Substitutions in a minibinder against ribosomal protein bS6

The target was small ribosomal subunit protein bS6 from Bacillota.

Target sequence: MNQYETIFIVDCTLEEEAQKNTVEKLIQQMTDAGCEIDKVDEWGKKKLAYPINYKTDGYFVLVTFKAQPDFISELERLYRITEGIIKGQTIKL

Starting binder sequence: SNAILNGGITRKKLRIYQRKADELVREFRRRKGKDKEFRKFVRDYVRAMKRALRRRDRKRYKDLFFELIVILQAGLDQ

All structures and outcomes here were computed rather than measured, so real binding may differ.

The first trial made the substitutions F66S and V70S in the binder's fourth helix. Phe66 lay against target strand residues including Ile7, Leu62 and Ile91, while Val70 covered the target's Ile7, Ile9, Phe60 and Lys87 through Gln89. The variant ranked far lower than the starting design, which remained the incumbent, or best so far. It could not be placed reliably on the target. Two small polar serines together probably left too much hydrophobic surface uncovered.

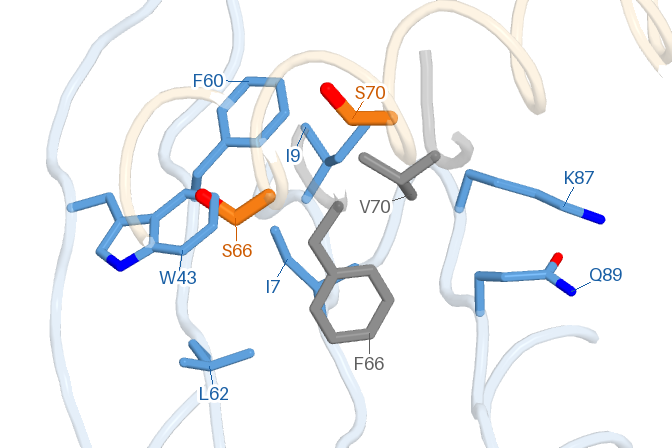
F66S and V70S on the earlier design's pose, with old side chains gray, new ones orange and target residues, including Ile7, Ile9 and Phe60, blue. Here and below, any dashes link polar atoms that lie close in one sampled model; the text goes by what most predictions agree on, which may be fewer bonds.

Trial 2 tested E37W in the third helix, where Glu37 only grazed the target's loop residues Ala49 and Tyr50. The ranking hardly moved, and the incumbent stayed. Trp37 rested on the target's Ala49 and Pro51 and hydrogen-bonded to the Ala49 backbone, but this added contact brought no evident advantage.

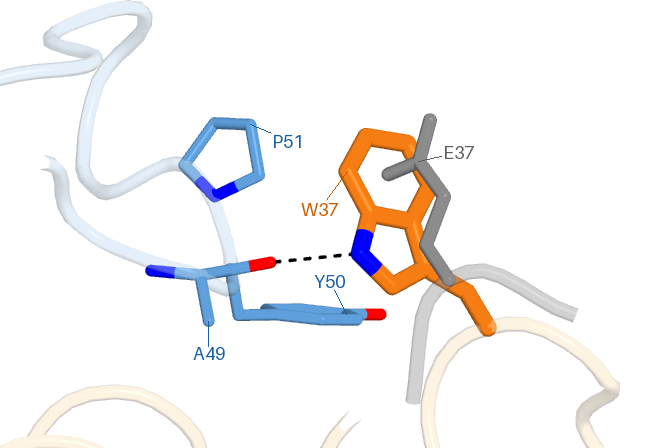
E37W beside target residues Ala49, Tyr50 and Pro51.

Trial 3 combined D22A, at a second-helix position without steady target contact, with F66K, which replaced the ring lying across the target's strands. The pair outperformed the incumbent in silico and was carried forward. Ala22 stayed out of the interface. Lys66 lay against the target's Ile7 and Trp43 and formed a salt bridge with its Glu5, which binder Lys62 no longer made. Lysine's long carbon chain and charged tip may have suited this mixed surface, although neither substitution was tested alone.

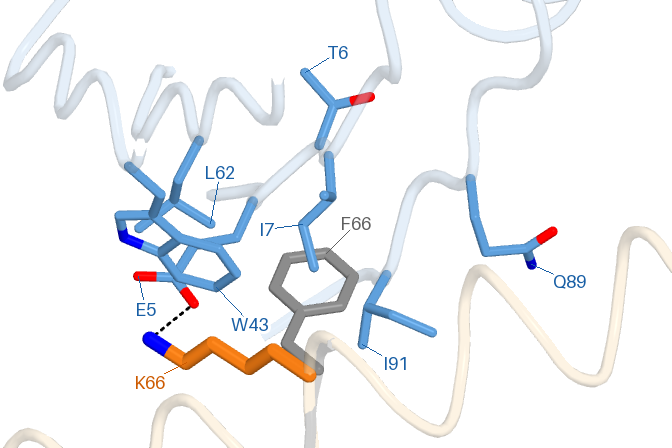
F66K among target residues including Glu5, Ile7 and Trp43.

In trial 4, L72G removed a fourth-helix side chain that had no consistent contact with the target. This was predicted to improve binding greatly, and the variant became the incumbent. Gly72 made no steady contact either. Elsewhere, binder Ile71 reached target Tyr50, and binder Asp63 was no longer near the like-charged target Asp41. The helix may have settled differently, but these small shifts did not readily explain so large a gain.

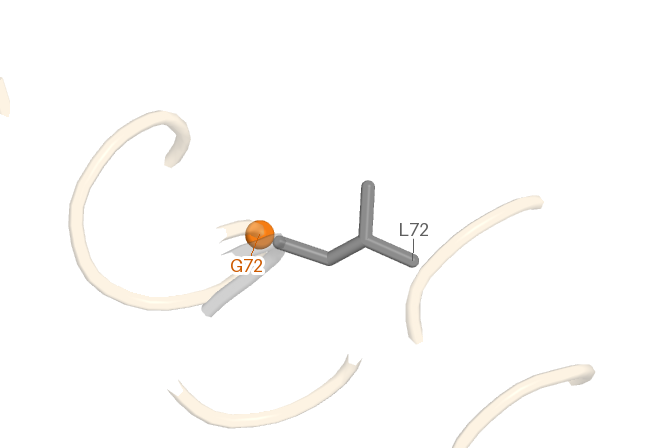
L72G, with no target residue near enough to be shown.

Trial 5 paired Y17M with Q73Y. In the second helix, Tyr17 hydrogen-bonded to the target's Glu5 and touched its Ile91 and Leu93; in the fourth, Gln73 lay against its Lys87 and Gln89. The variant ranked far below the incumbent, and its position on the target was uncertain. Methionine could not supply the hydroxyl's hydrogen bond, and a ring at position 73 may have fitted poorly. Either could have contributed.

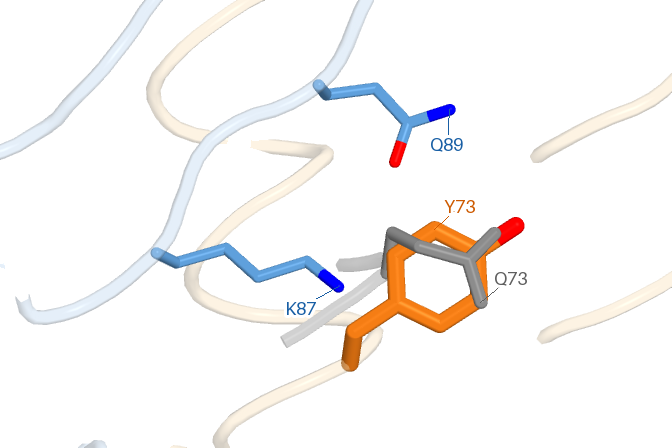
Q73Y laid onto the earlier design's pose, near target Lys87 and Gln89.

Trial 6 introduced D63L and I71T in the fourth helix. Asp63 touched target Trp43, and Ile71 nestled against the target's Leu48, Tyr50 and Phe60. The pair underperformed badly in silico. Leu63 still met Trp43, but Thr71 only skimmed the target, and binder Phe28 and Asp35 stopped resting on Tyr50. A smaller, more polar residue plausibly filled the hydrophobic site less well, though the effect of Leu63 could not be separated.

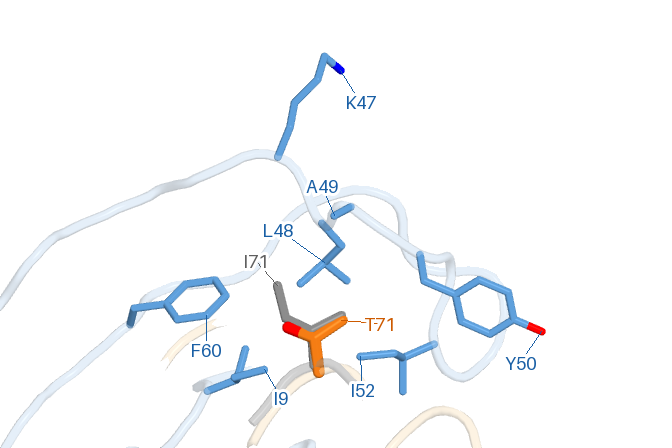
I71T with target residues including Leu48, Tyr50 and Phe60.

Next came E67D and Q73W, in trial 7. Glu67, in the fourth helix, touched target Trp43 and formed a salt bridge with target Lys46, while Gln73 met the target's Lys87 and Gln89. Together the substitutions were predicted to impair binding severely. No dependable arrangement of the complex emerged. Aspartate may have been too short to reach Lys46, or tryptophan too bulky for the place glutamine had occupied.

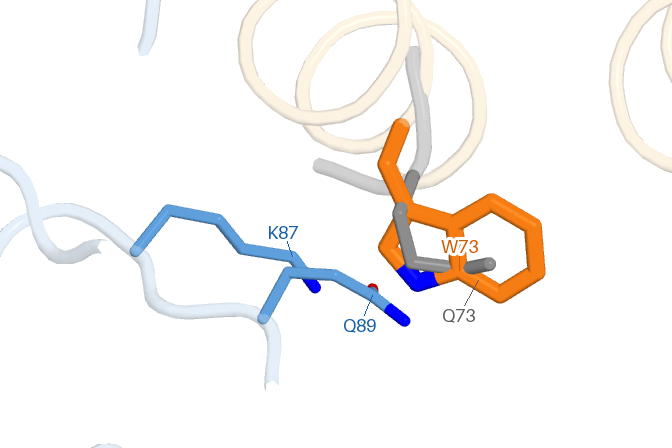
Q73W next to target residues Lys87 and Gln89.

Trial 8 made one substitution, F41N, where the third helix laid a phenyl ring against the target's Ala49 and Tyr50. It ranked far lower, and the binder could not be positioned with confidence. Here the loss belonged to a single position. A small polar amide presumably could not replace the ring against the target's loop, or perhaps in supporting the binder's own fold.

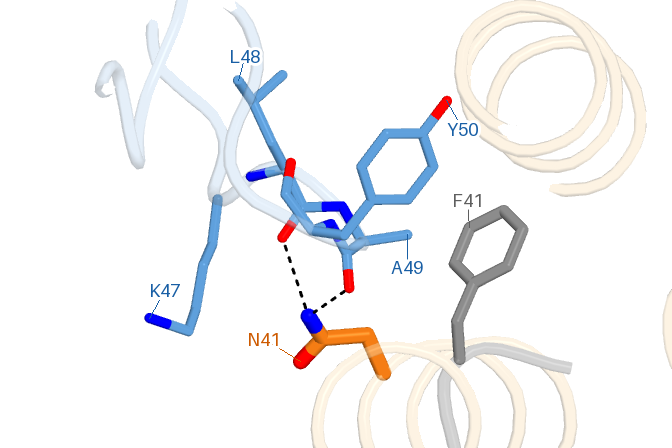
F41N facing the target's loop from Lys47 to Tyr50.

Trial 9 tried I16W and I71M. Ile16, in the second helix, touched target Leu93, and Ile71 sat against the target's Leu48, Tyr50 and Phe60. The variant ranked about level with the incumbent and was not kept. Trp16 met target Ile91, while binder Tyr17 lost its contacts with Ile91 and Glu5. Met71 retained Leu48 and Phe60 and added a backbone hydrogen bond to Tyr50. Gains and losses may have cancelled, with methionine preserving the hydrophobic fit.

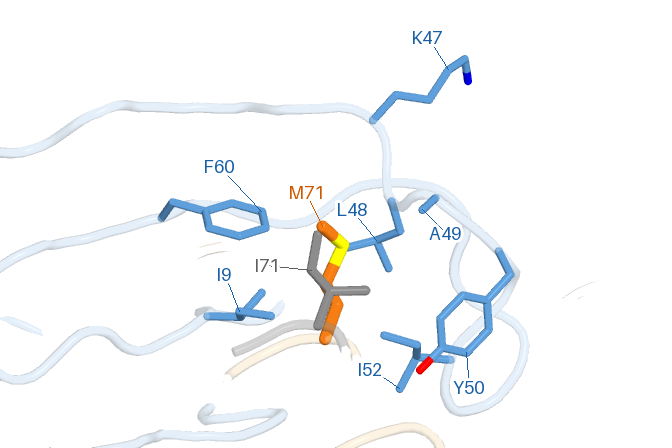
I71M among target residues including Leu48, Ala49, Tyr50 and Phe60.

In trial 10, K20L replaced a second-helix lysine resting on target Ile91, and D77Y replaced a fourth-helix aspartate salt-bridged to target Lys87. A large impairment of binding was predicted. Leu20 scarcely reached Ile91, and Tyr77 made a backbone hydrogen bond to Lys87 in place of the salt bridge. Binder Phe28, Glu37 and Phe41 also came away from target Tyr50. Both the lost charge pair and the looser packing could have mattered.

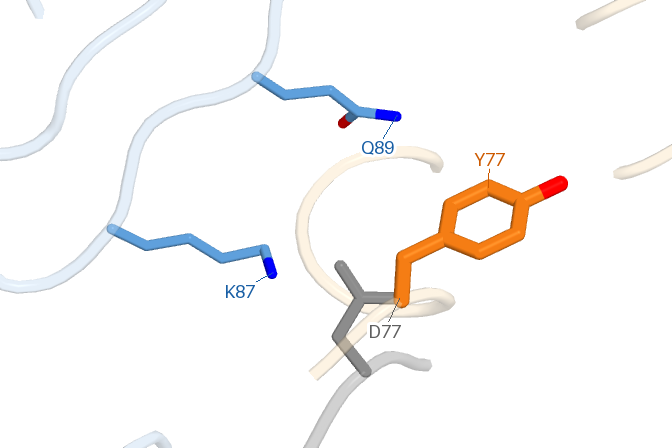
D77Y near target Lys87 and Gln89, with the old binder laid onto the new pose.

Trial 11 altered the third helix with E37F and Y45V. In the incumbent, Glu37 lay against target Tyr50, and Tyr45 just brushed target Ala49. This variant underperformed by a wide margin in silico. Phe37 kept the Tyr50 contact, but Val45 had no steady partner, and binder Asp35 and Phe41 lost their packing against Tyr50. The pair may have disturbed how the helix sat beside the target's loop.

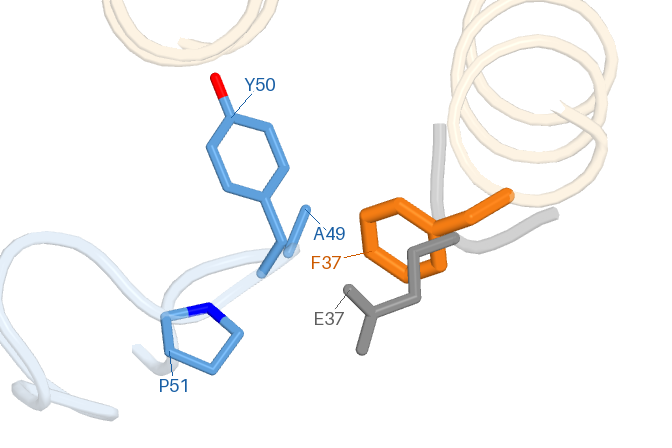
E37F alongside target residues Ala49, Tyr50 and Pro51.

Trial 12 applied I16V and D63T to residues that touched the target's Leu93 and Trp43, respectively. Predicted binding was essentially unchanged, so the incumbent stood. The shorter Val16 lost steady contact with the target, whereas Thr63 stayed on Trp43. This suggested that neither the reach of Ile16 nor the charge of Asp63 was essential.

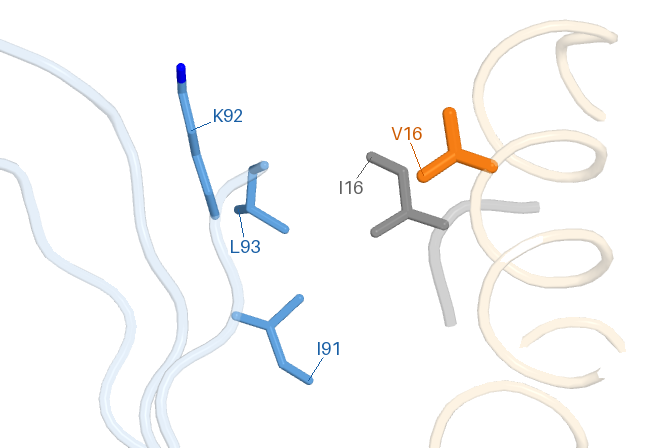
I16V near target residues Ile91, Lys92 and Leu93.

Trial 13 brought K59I and A74Y into the fourth helix. Lys59 had only marginal contact with target Asp41, and Ala74 was tucked against the target's Ile52 and Lys87. The result ranked far lower. Ile59 found no steady partner, while Tyr74 lay on the target's Ile86 and Lys87 and no longer met Ile52. The ring may have been too large for alanine's niche, although K59I could have shared responsibility.

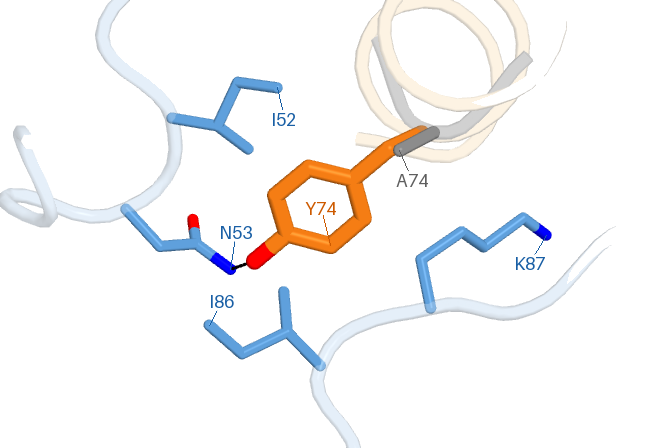
A74Y with target residues Ile52, Asn53, Ile86 and Lys87.

Trial 14 combined K13H with V70L. Lys13, in the second helix, lightly touched target Leu93, and Val70 sat on the target's Ile7, Ile9, Phe60 and Gln89. The variant underperformed in silico. His13 nevertheless settled against Leu93, and Leu70 added the target's Lys87 and Gly88, while binder Asp35 lost its packing on target Tyr50. The contacts gave no clear reason for the decline, though leucine may have crowded the site.

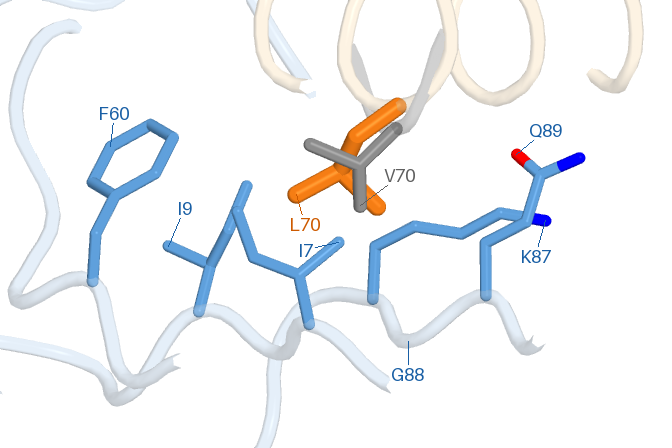
V70L over target residues including Ile7, Ile9, Phe60 and Gly88.

Trial 15 made D63M and K66F, the latter restoring the starting residue. Asp63 touched target Trp43, and Lys66 met the target's Trp43 and Leu62 while pairing with its Glu5. The variant ranked higher and became the incumbent. Met63 lay on Trp43, Phe66 spread across the target's Glu5, Ile7, Trp43, Leu62 and Ile91, and binder Lys62 regained its salt bridge with Glu5. Broader hydrophobic cover without sacrificing a charge pair may have helped. Since the reverse change at position 66 had also been part of a gain, neither residue was shown to be better alone.

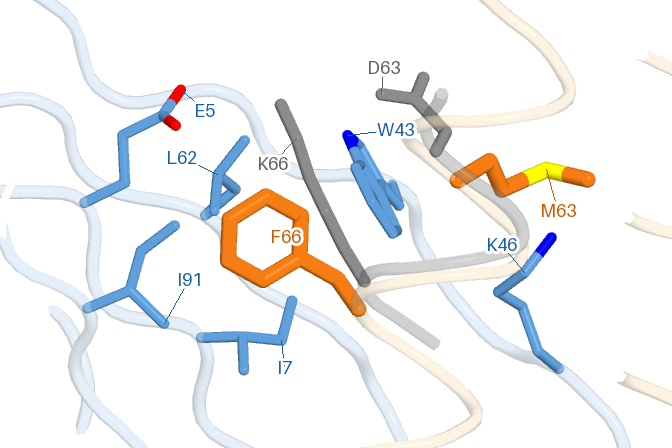
K66F and D63M against target residues including Glu5, Ile7, Trp43 and Ile91.

In trial 16, D77E lengthened the acidic side chain that paired with target Lys87. The ranking stayed about the same, and Asp77 was retained. Glu77 formed the same salt bridge, suggesting that charge mattered more here than exact length.

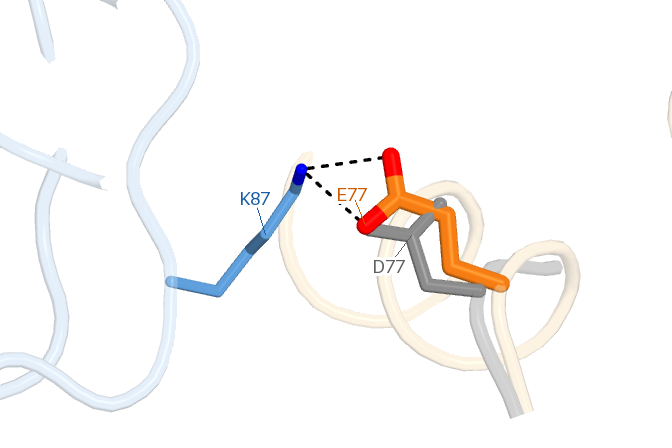
D77E opposite target residue Lys87.

Trial 17 joined K62F with V70S. Binder Lys62 paired with target Glu5, and Val70 covered the strand surface around the target's Ile7, Ile9 and Phe60. The variant performed comparably in silico and was not adopted. Phe62 lay on the target's Trp43 and Leu62, Ser70 kept only Ile9, and binder Lys13 now paired with Glu5. The new contacts may have offset the smaller side chain at position 70. Serine there was thus tolerable in at least one setting, a caution against blaming it alone for the first trial.

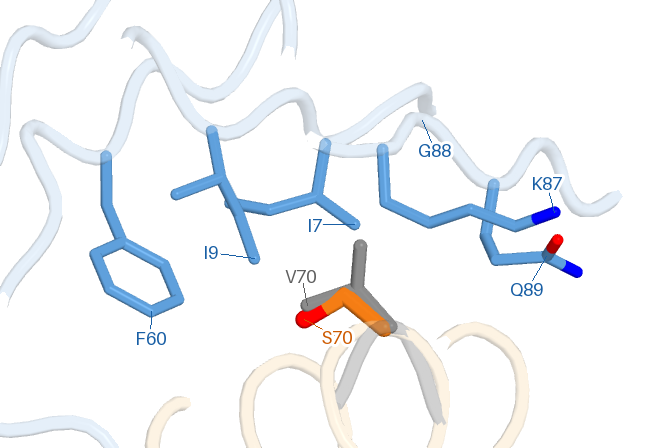
V70S above target residues including Ile7, Ile9 and Phe60.

Trial 18 tested Q78S at the binder's last residue, which hydrogen-bonded to the backbone of the target's Pro51 and Asn53. Little change in binding was predicted, and the incumbent remained. Ser78 lost those bonds and merely grazed target Tyr50. Hydrogen bonds at a chain end, which is often mobile and exposed to water, probably contributed little.

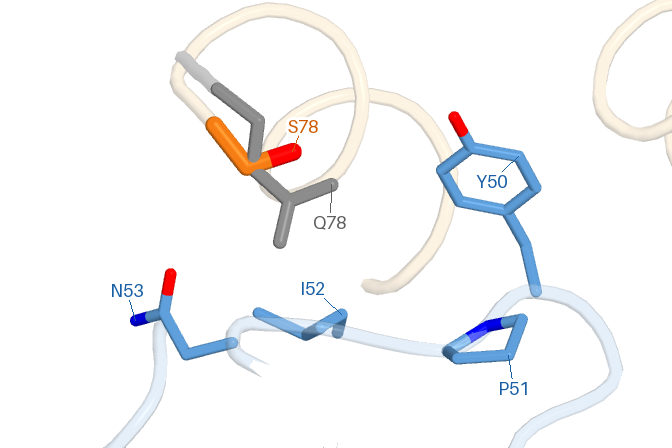
Q78S beside the target's loop from Tyr50 to Asn53.

Trial 19 introduced F66R and E67M. Phe66 spanned the target's strands from Trp43 to Ile91, and Glu67 formed a salt bridge with target Lys46. The pair ranked lower than the incumbent. Arg66 paired with target Glu5 and kept Ile7, Trp43 and Leu62 as partners, but not Ile91. Met67 touched the target's Trp43, Lys46 and Phe60 with no charge to offer, and binder Tyr17 also left Ile91. The new salt bridge perhaps failed to compensate for the old one and the lost packing.

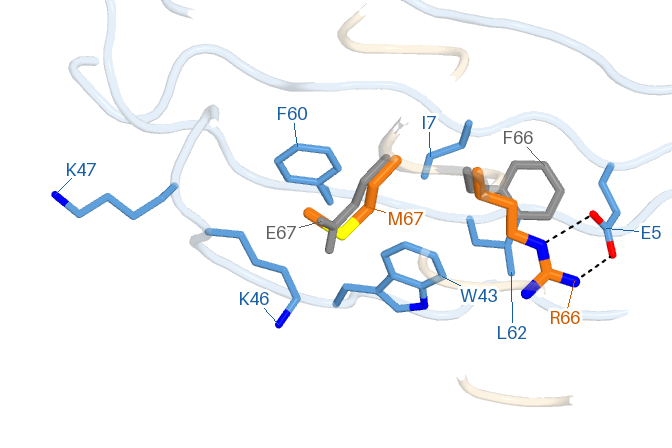
F66R and E67M with target residues including Glu5, Trp43, Lys46 and Phe60.

The best design overall was the incumbent from trial 15. It carried D22A, D63M and L72G, ranked far higher than the start, and had a confidently predicted interface.

Final binder sequence: SNAILNGGITRKKLRIYQRKAAELVREFRRRKGKDKEFRKFVRDYVRAMKRALRRRDRKRYKMLFFELIVIGQAGLDQ

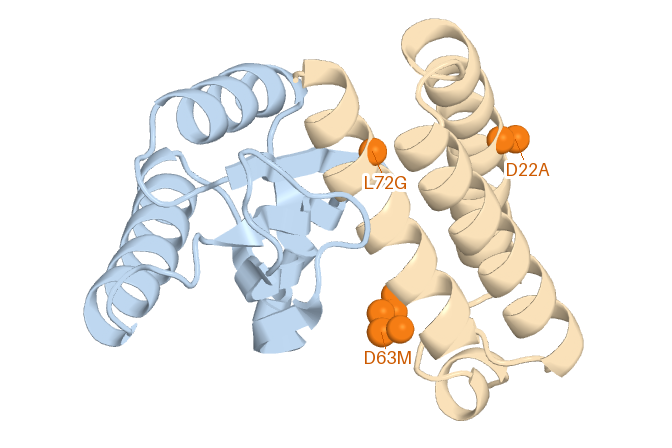
The whole final complex, with the target pale blue, the binder pale orange and side chains that differ from the start as orange spheres.

The predictions favored a binder whose fourth helix laid hydrophobic side chains across the target's strands: Met63 on target Trp43, Phe66 over target Ile7, Leu62 and Ile91, Val70 over target Ile9, and Ile71 against target Leu48 and Phe60. In particular combinations, lysine also served at 66, serine at 70 and methionine at 71. Around this patch they favored complementary polar groups, with Glu67 facing target Lys46, either acidic residue at 77 facing target Lys87, and Tyr17 and a lysine meeting target Glu5. They also favored keeping Phe41 against the target's Ala49 and Tyr50, and strongly preferred glycine to leucine at 72, although that position had no steady target contact.

The clearest thing to avoid was a small polar residue in place of binder Phe41. With less certainty, because the substitutions came in pairs, the predictions also disfavored aromatic rings at binder positions 73 and 74, threonine at 71, leucine at 70, serines at both 66 and 70, and changes that shortened or removed the acid at 67 or removed it at 77. Extra contact alone was no guarantee of a higher rank.